Biochemist: A lone histidine sits in a loop at this site on phosphoenolpyruvate–glycerone phosphotransferase, near a helical surface of leucines, serines and glutamates.

The target sequence: MVGLVIVSHSEKIAEGVRDLAKQIAGEAVRIEAAGGVADHKIGTDALRIEHAIRLADTGDGAVVLLDLGSAVLSTETALEFLDDARRGRVLIADAPLVEGTMTAAICASTGASLKEVVSAAKEACNANKL

The starting antibody Fv: VH: QVQLVQSGAEVKKPGASVKVSCKASGYTFLLYRMVWVRQAPGQGLEWMGDLQTVSGRAFYSENFKGRVTMTRDTSTSTVYMELSSLRSEDTAVYYCARLDVSFDTLDHWGQGTLVTVSS VL: DIQMTQSPSSLSASVGDRVTITCQASQDILFNLSWYQQKPGKAPKLLIYYANILEDGVPSRFSGSGSGQDYTLTISSLQPEDFATYYCLQFSVRSQTFGQGTKLEIK

Predicted starting complex, target first:
Amino acid sequence: MVGLVIVSHSEKIAEGVRDLAKQIAGEAVRIEAAGGVADHKIGTDALRIEHAIRLADTGDGAVVLLDLGSAVLSTETALEFLDDARRGRVLIADAPLVEGTMTAAICASTGASLKEVVSAAKEACNANKL
Amino acid sequence: QVQLVQSGAEVKKPGASVKVSCKASGYTFLLYRMVWVRQAPGQGLEWMGDLQTVSGRAFYSENFKGRVTMTRDTSTSTVYMELSSLRSEDTAVYYCARLDVSFDTLDHWGQGTLVTVSS
Amino acid sequence: DIQMTQSPSSLSASVGDRVTITCQASQDILFNLSWYQQKPGKAPKLLIYYANILEDGVPSRFSGSGSGQDYTLTISSLQPEDFATYYCLQFSVRSQTFGQGTKLEIK
Repeated sequence: MVGLVIVSHSEKIAEGVRDLAKQIAGEAVRIEAAGGVADHKIGTDALRIEHAIRLADTGDGAVVLLDLGSAVLSTETALEFLDDARRGRVLIADAPLVEGTMTAAICASTGASLKEVVSAAKEACNANKL
Repeated sequence: QVQLVQSGAEVKKPGASVKVSCKASGYTFLLYRMVWVRQAPGQGLEWMGDLQTVSGRAFYSENFKGRVTMTRDTSTSTVYMELSSLRSEDTAVYYCARLDVSFDTLDHWGQGTLVTVSS
Repeated sequence: DIQMTQSPSSLSASVGDRVTITCQASQDILFNLSWYQQKPGKAPKLLIYYANILEDGVPSRFSGSGSGQDYTLTISSLQPEDFATYYCLQFSVRSQTFGQGTKLEIK
């Protein structure tokens, strides 16, 4: 089952999005939060992201969702710490953080493939609130 | 104490190449990226590219792609920038700077290396 | 690439003045902006990151603000050591780009 990694510059945002996604998608989907830096400061931590990836990927890969585009740099750094096999099954979704995570989590809970989960996350950018 | 120490000034002719070194100390080299920024006399700062020290993979600004190569030696904690096919407009001070991806900052800078390209 | 346009290009001010420098991005950069101070013959120095967070050791007279495409550096009471050139830098998308700079001179 594809796992999810929630990256945010805020520890609380990453944890809140994870908690909501777990409620919606159930416990079978591995959803890990990697937000903030030490001492609850704002920022991104490549070692936290790496650790979250290792927990979320149970063999079928993981999808990373981000709050701000600059989190891509920390995530790329985290990917370089992984072995080649795991790195090859981790994809970053270009999606809104909250809506993309909810859509990705539901899709992953159906046993969908890594590419299908990424596509589901990206489609969230087309949803309107009004 | 974070230090970035660059190699000395260079004078080159048009068409030559230059290789500038930046030796890092006082921090865990592989946890940070290294950026090269240049500044022509009386001009602003120009981003040239950045290097992932873990993998050695570099990302170049489009203005320099094809002429710039960035490399590192992890055993000496040293980053290199090589600029080829030099032109007079490449006369500038070249800086290395540590990129802290955690905060998206260039938080420590080398002293700069003046490269003069003249006929 | 994102274009970063600073205003003004240069500015003269007196010690004690309130100074504002603006930086406009060609697209929304979502607070991913930092400010640097450079004195002649010196490397740039980080002042502010994430638009409004002061780097450690930077005096509280410096502040940053803005959102979207429009960002501002403010010096609340100008000191003699603040005469320098100031640069913004966007981190929203690769390749990262500097503004062209704002030179702050003594009046």

Structural biologist: Every structure and outcome here is a computed prediction, not a laboratory measurement. Numbering is sequential along each chain; binder residues carry VH or VL, and the rest are the target's. Each step is compared with the template, the best design so far.

Biochemist: In CDR-H3, VH S102 hydrogen-bonds to the T44 backbone and VH F103 packs against V37. What happens with VH S102→P plus VH F103→Y?

Structural biologist: Predicted binding gets much weaker, with no reliable pose. Proline lacks a backbone NH and serine's hydroxyl, so it may break the pairing with T44, but the tyrosine could also contribute.

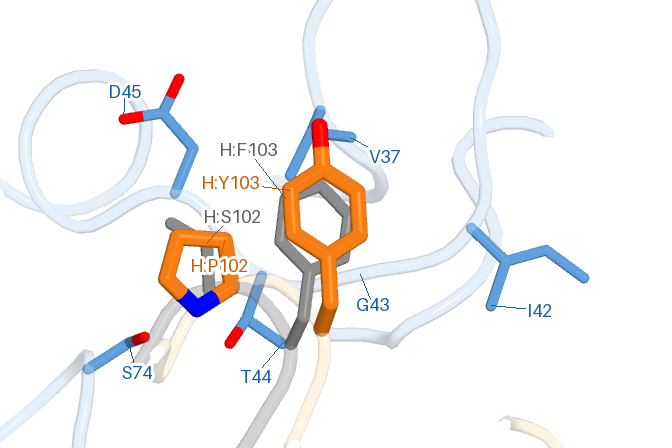
VH S102→P and VH F103→Y near T44 and V37, with old side chains gray, new ones orange and target residues blue. Only one of the repeated predictions is pictured each time, with dashes for its possible hydrogen bonds; the text counts only contacts that most of the models share.

Biochemist: VL N32, in CDR-L1, hydrogen-bonds to S70. Does VL N32→D strengthen, weaken or preserve binding?

Structural biologist: Preserves it, by this estimate. Similarly shaped aspartate keeps that bond.

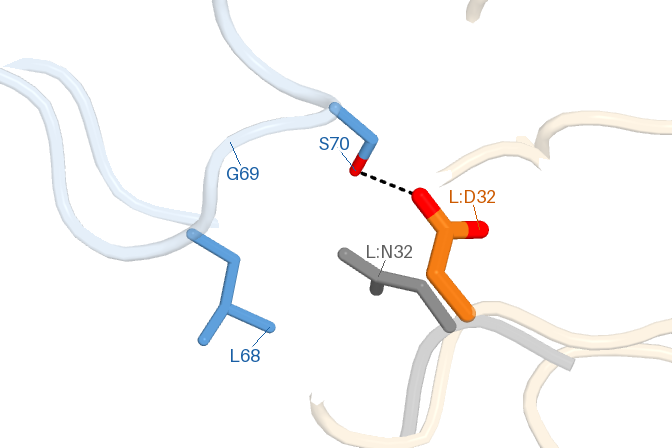
VL N32→D near G69 and S70.

Biochemist: VH V101 packs against L73 and S74 and makes backbone hydrogen bonds with T44 and S74. Is VH V101→T an improvement or a liability?

Structural biologist: Neither; it's predicted to be neutral. Threonine keeps the backbone bonds and L73 contact, trading packing on S74 for a hydrogen bond, apparently an even exchange.

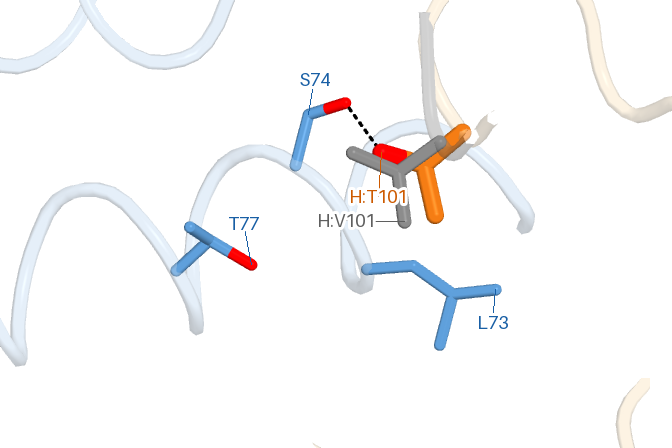
VH V101→T beside L73 and S74.

Biochemist: VH R57, in CDR-H2, salt-bridges to E80. VL Y50, in CDR-L2, hydrogen-bonds to H9 and rests against H9, I42 and G43. Does VH R57→T with VL Y50→I make a stronger partner?

Structural biologist: No, a weaker one is predicted, and its placement is uncertain. Threonine cannot form the salt bridge, and isoleucine lacks the ring and hydroxyl; either loss could matter.

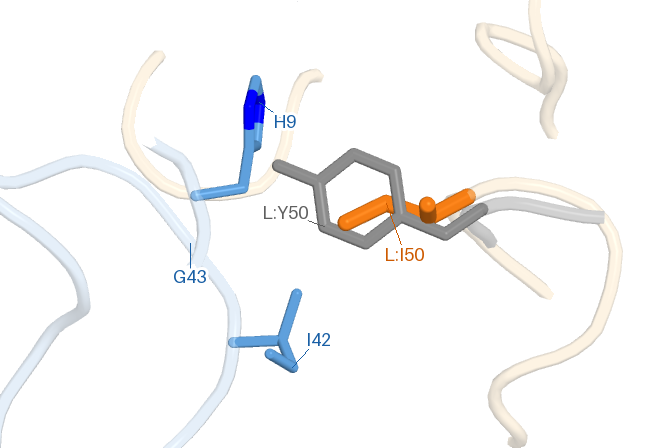
VL Y50→I near H9, I42 and G43.

Biochemist: VH L99, in CDR-H3, only grazes L73. Is VH L99→N worth synthesizing for tighter binding?

Structural biologist: Probably not; predicted binding looks unchanged. Asparagine makes no lasting target contact, and gains and losses elsewhere seem to cancel.

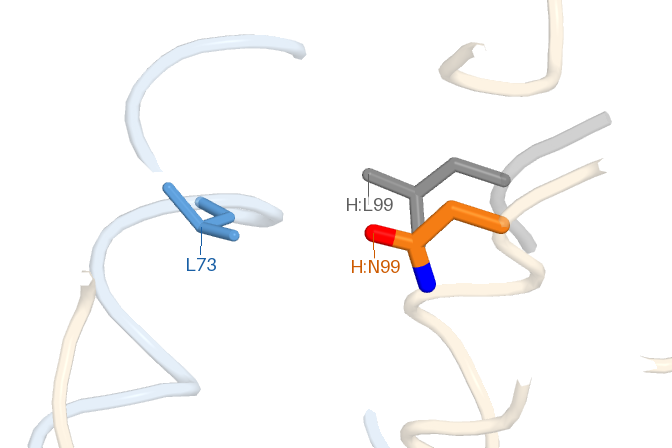
VH L99→N near L73.

Biochemist: VH D104 hydrogen-bonds to S70, and VL Y50 lies against H9, I42 and G43. Plainly, does VH D104→S with VL Y50→R help or harm?

Structural biologist: It harms predicted binding greatly, leaving no dependable pose. Serine may fall short of S70, and flexible, charged arginine may fit those loops poorly. Their effects can't be separated.

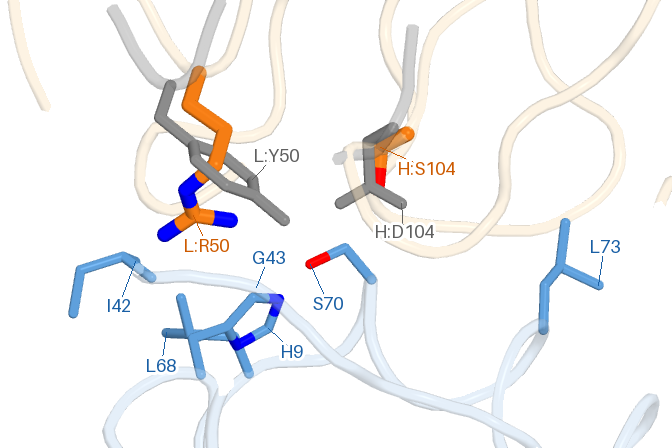
VL Y50→R and VH D104→S near H9, I42 and S70.

Biochemist: VH V101 sits against L73 and S74, while VH T105 has no steady contact. What happens with VH V101→L and VH T105→I?

Structural biologist: Nothing really; modelled binding is roughly unchanged. Leucine keeps T44 and L73 but loses S74, while isoleucine stays uninvolved. New contacts elsewhere, including VH R33 against L73, may compensate.

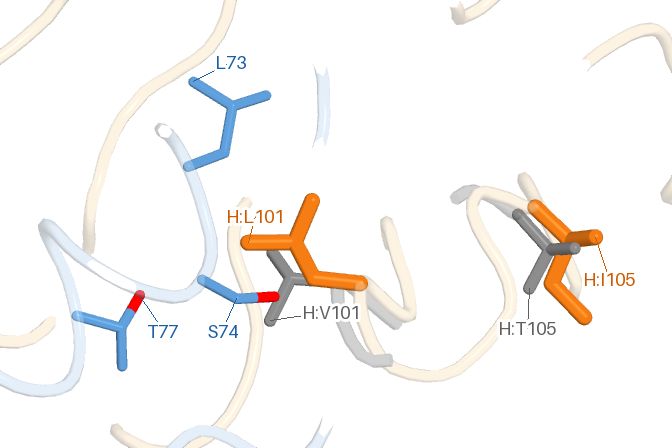
VH V101→L and VH T105→I, with L73, S74 and T77.

Biochemist: VH R33, in CDR-H1, salt-bridges to E76. What's your estimate for VH R33→Y?

Structural biologist: It strengthens binding, by this estimate, and becomes the template. Tyrosine hydrogen-bonds to E76 and packs against L73, while VH Q52 trades E80 packing for a bond to the E76 backbone. Covering a hydrophobic leucine while retaining a polar contact probably outweighs the salt bridge.

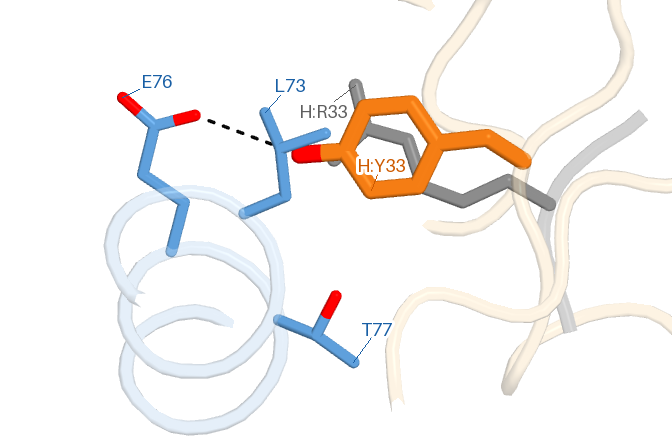
VH R33→Y beside L73 and E76.

Biochemist: VH V101 contacts T44, L73 and S74, and VH F103 contacts V37. Do VH V101→W and VH F103→Y together improve binding?

Structural biologist: They're a large predicted liability. Tryptophan adds packing against T44, D45 and A46, tyrosine retains V37, and VH D104 replaces VL Y50 in bonding to H9. The contacts don't explain the drop; extra bulk at either position might strain the loop.

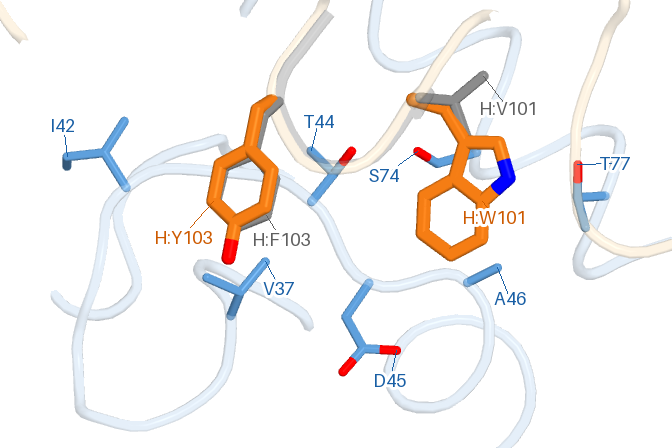
VH V101→W and VH F103→Y near V37, T44 and D45.

Biochemist: VH Y33 touches L73 and E76; VL I53, in CDR-L2, holds no contact. Does VH Y33→N with VL I53→Q give a stronger partner?

Structural biologist: No, a weaker one, as modelled. Asparagine loses both contacts and merely brushes T77, glutamine stays clear, and VL Y50 loses its H9 bond. The missing ring is the likelier cause, though it isn't isolated.

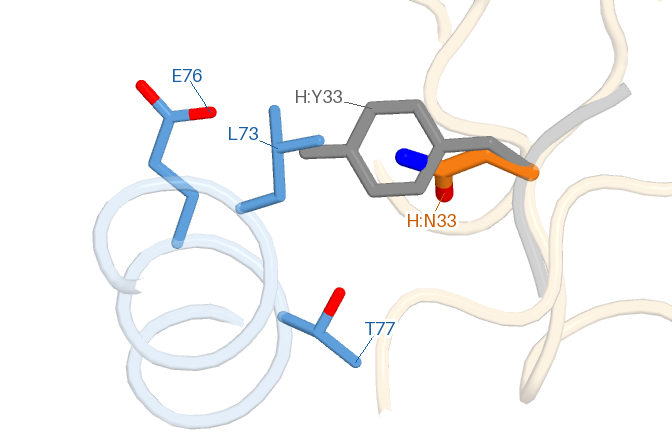
VH Y33→N near L73, E76 and T77.

Biochemist: VH V101 packs on L73 and S74, and VH S102 bonds to T44 through both backbone and side chain. Is VH V101→I with VH S102→D worth making?

Structural biologist: No, it's expected to bind worse. Isoleucine adds T77 packing, but aspartate keeps only the backbone pairing, and the H9 bond again passes to VH D104. Swapping a hydroxyl donor for negative charge near D45 may be costly, although isoleucine could share the blame.

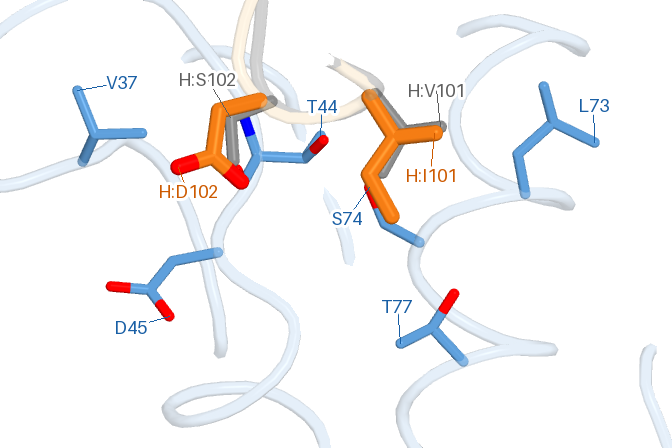
VH V101→I and VH S102→D near T44, D45 and T77.

Biochemist: VH V101 still meets T44, L73 and S74, while VL S92, in CDR-L3, skims G69 and S70. Does VH V101→T with VL S92→D help or harm?

Structural biologist: It helps, by prediction, and both edits enter the template. Threonine again hydrogen-bonds to S74; aspartate hardly touches the target. Threonine alone is neutral on the starting template, hinting at aspartate or the combination, but the contacts don't settle it.

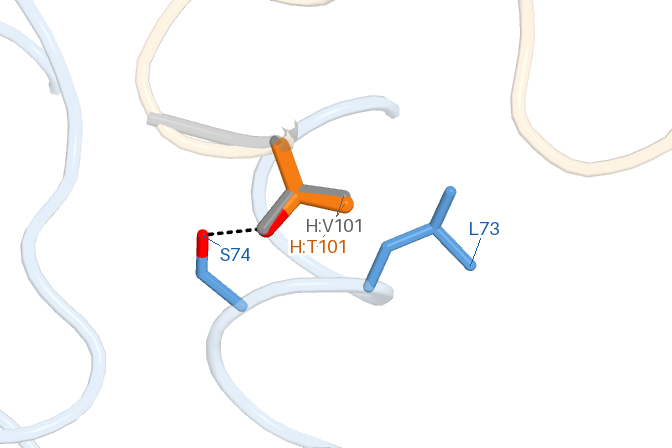
VH V101→T beside L73 and S74.

Biochemist: VL F91, in CDR-L3, packs against L73. What happens with VL F91→L?

Structural biologist: Computed binding stays about the same, so phenylalanine remains. Leucine scarcely reaches L73, but VL D92 gains a bond to the S70 backbone, perhaps compensating.

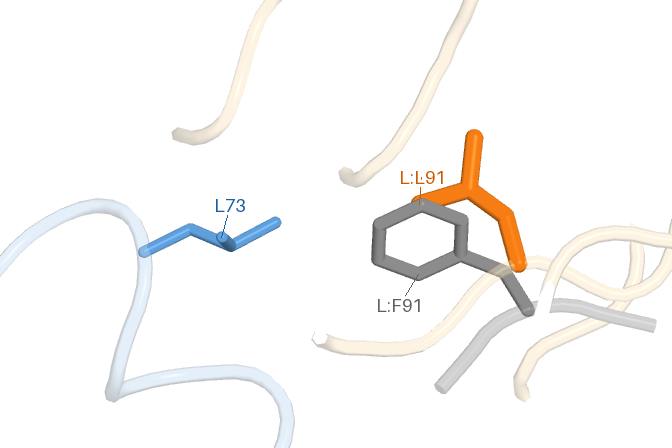
VL F91→L near L73.

Biochemist: VL N32 now only brushes S70, and VL I53 has no steady contact. Your estimate for VL N32→D with VL I53→E?

Structural biologist: Stronger binding, by this estimate, and both are kept. Aspartate still just grazes S70, glutamate makes no stable contact, VL Y50 gains G43 packing, and VH D104 loses its S70 bond. That doesn't explain the gain, and neither edit is isolated on this template.

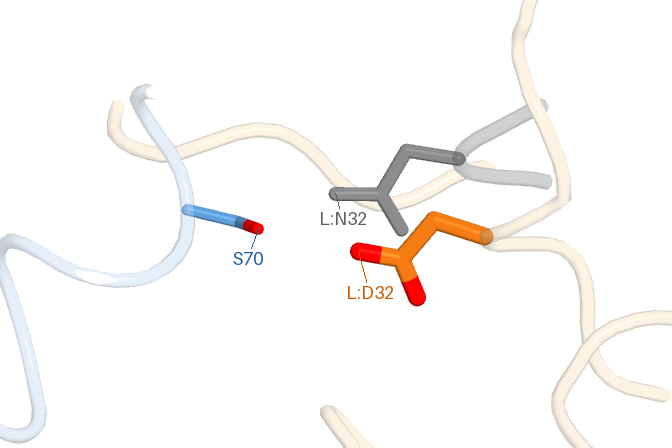
VL N32→D near S70.

Biochemist: Which design is best overall?

Structural biologist: That one, carrying VH R33→Y, VH V101→T, VL N32→D, VL I53→E and VL S92→D. It has a confidently modelled interface and is predicted to bind far better than the start.

Its sequence: VH: QVQLVQSGAEVKKPGASVKVSCKASGYTFLLYYMVWVRQAPGQGLEWMGDLQTVSGRAFYSENFKGRVTMTRDTSTSTVYMELSSLRSEDTAVYYCARLDTSFDTLDHWGQGTLVTVSS VL: DIQMTQSPSSLSASVGDRVTITCQASQDILFDLSWYQQKPGKAPKLLIYYANELEDGVPSRFSGSGSGQDYTLTISSLQPEDFATYYCLQFDVRSQTFGQGTKLEIK

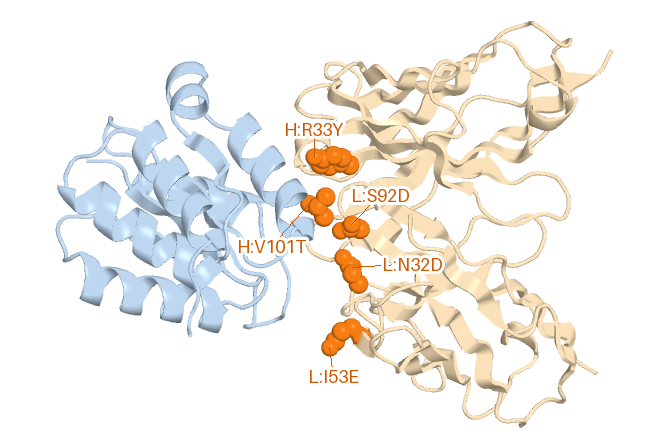
The final complex, with the target pale blue, the binder pale orange and side chains differing from the start as orange spheres.

Biochemist: So what does this target want?

Structural biologist: The predictions favor covering L73, with tyrosine at VH 33 joined by VH T101 and VL F91, where leucine is also tolerated. They favor modest bulk at VH 101 and serine at VH 102, bonding to S74 and T44, with VH F103 against V37 and VL Y50 against I42 and G43. Further hydrophobic contacts come from VH L30 and VH L31 on F81, VL L30 and VL F31 on L68, and VL V93 on V72, all untested by edits.

Acidic residues at VL 32, 53 and 92 accompany gains for unclear reasons, and the final model has no steady salt bridge to the target. The predictions discourage replacing VH S102, VH F103 or VL Y50, shrinking VH Y33, or putting tryptophan at VH 101, though each warning rests on paired edits.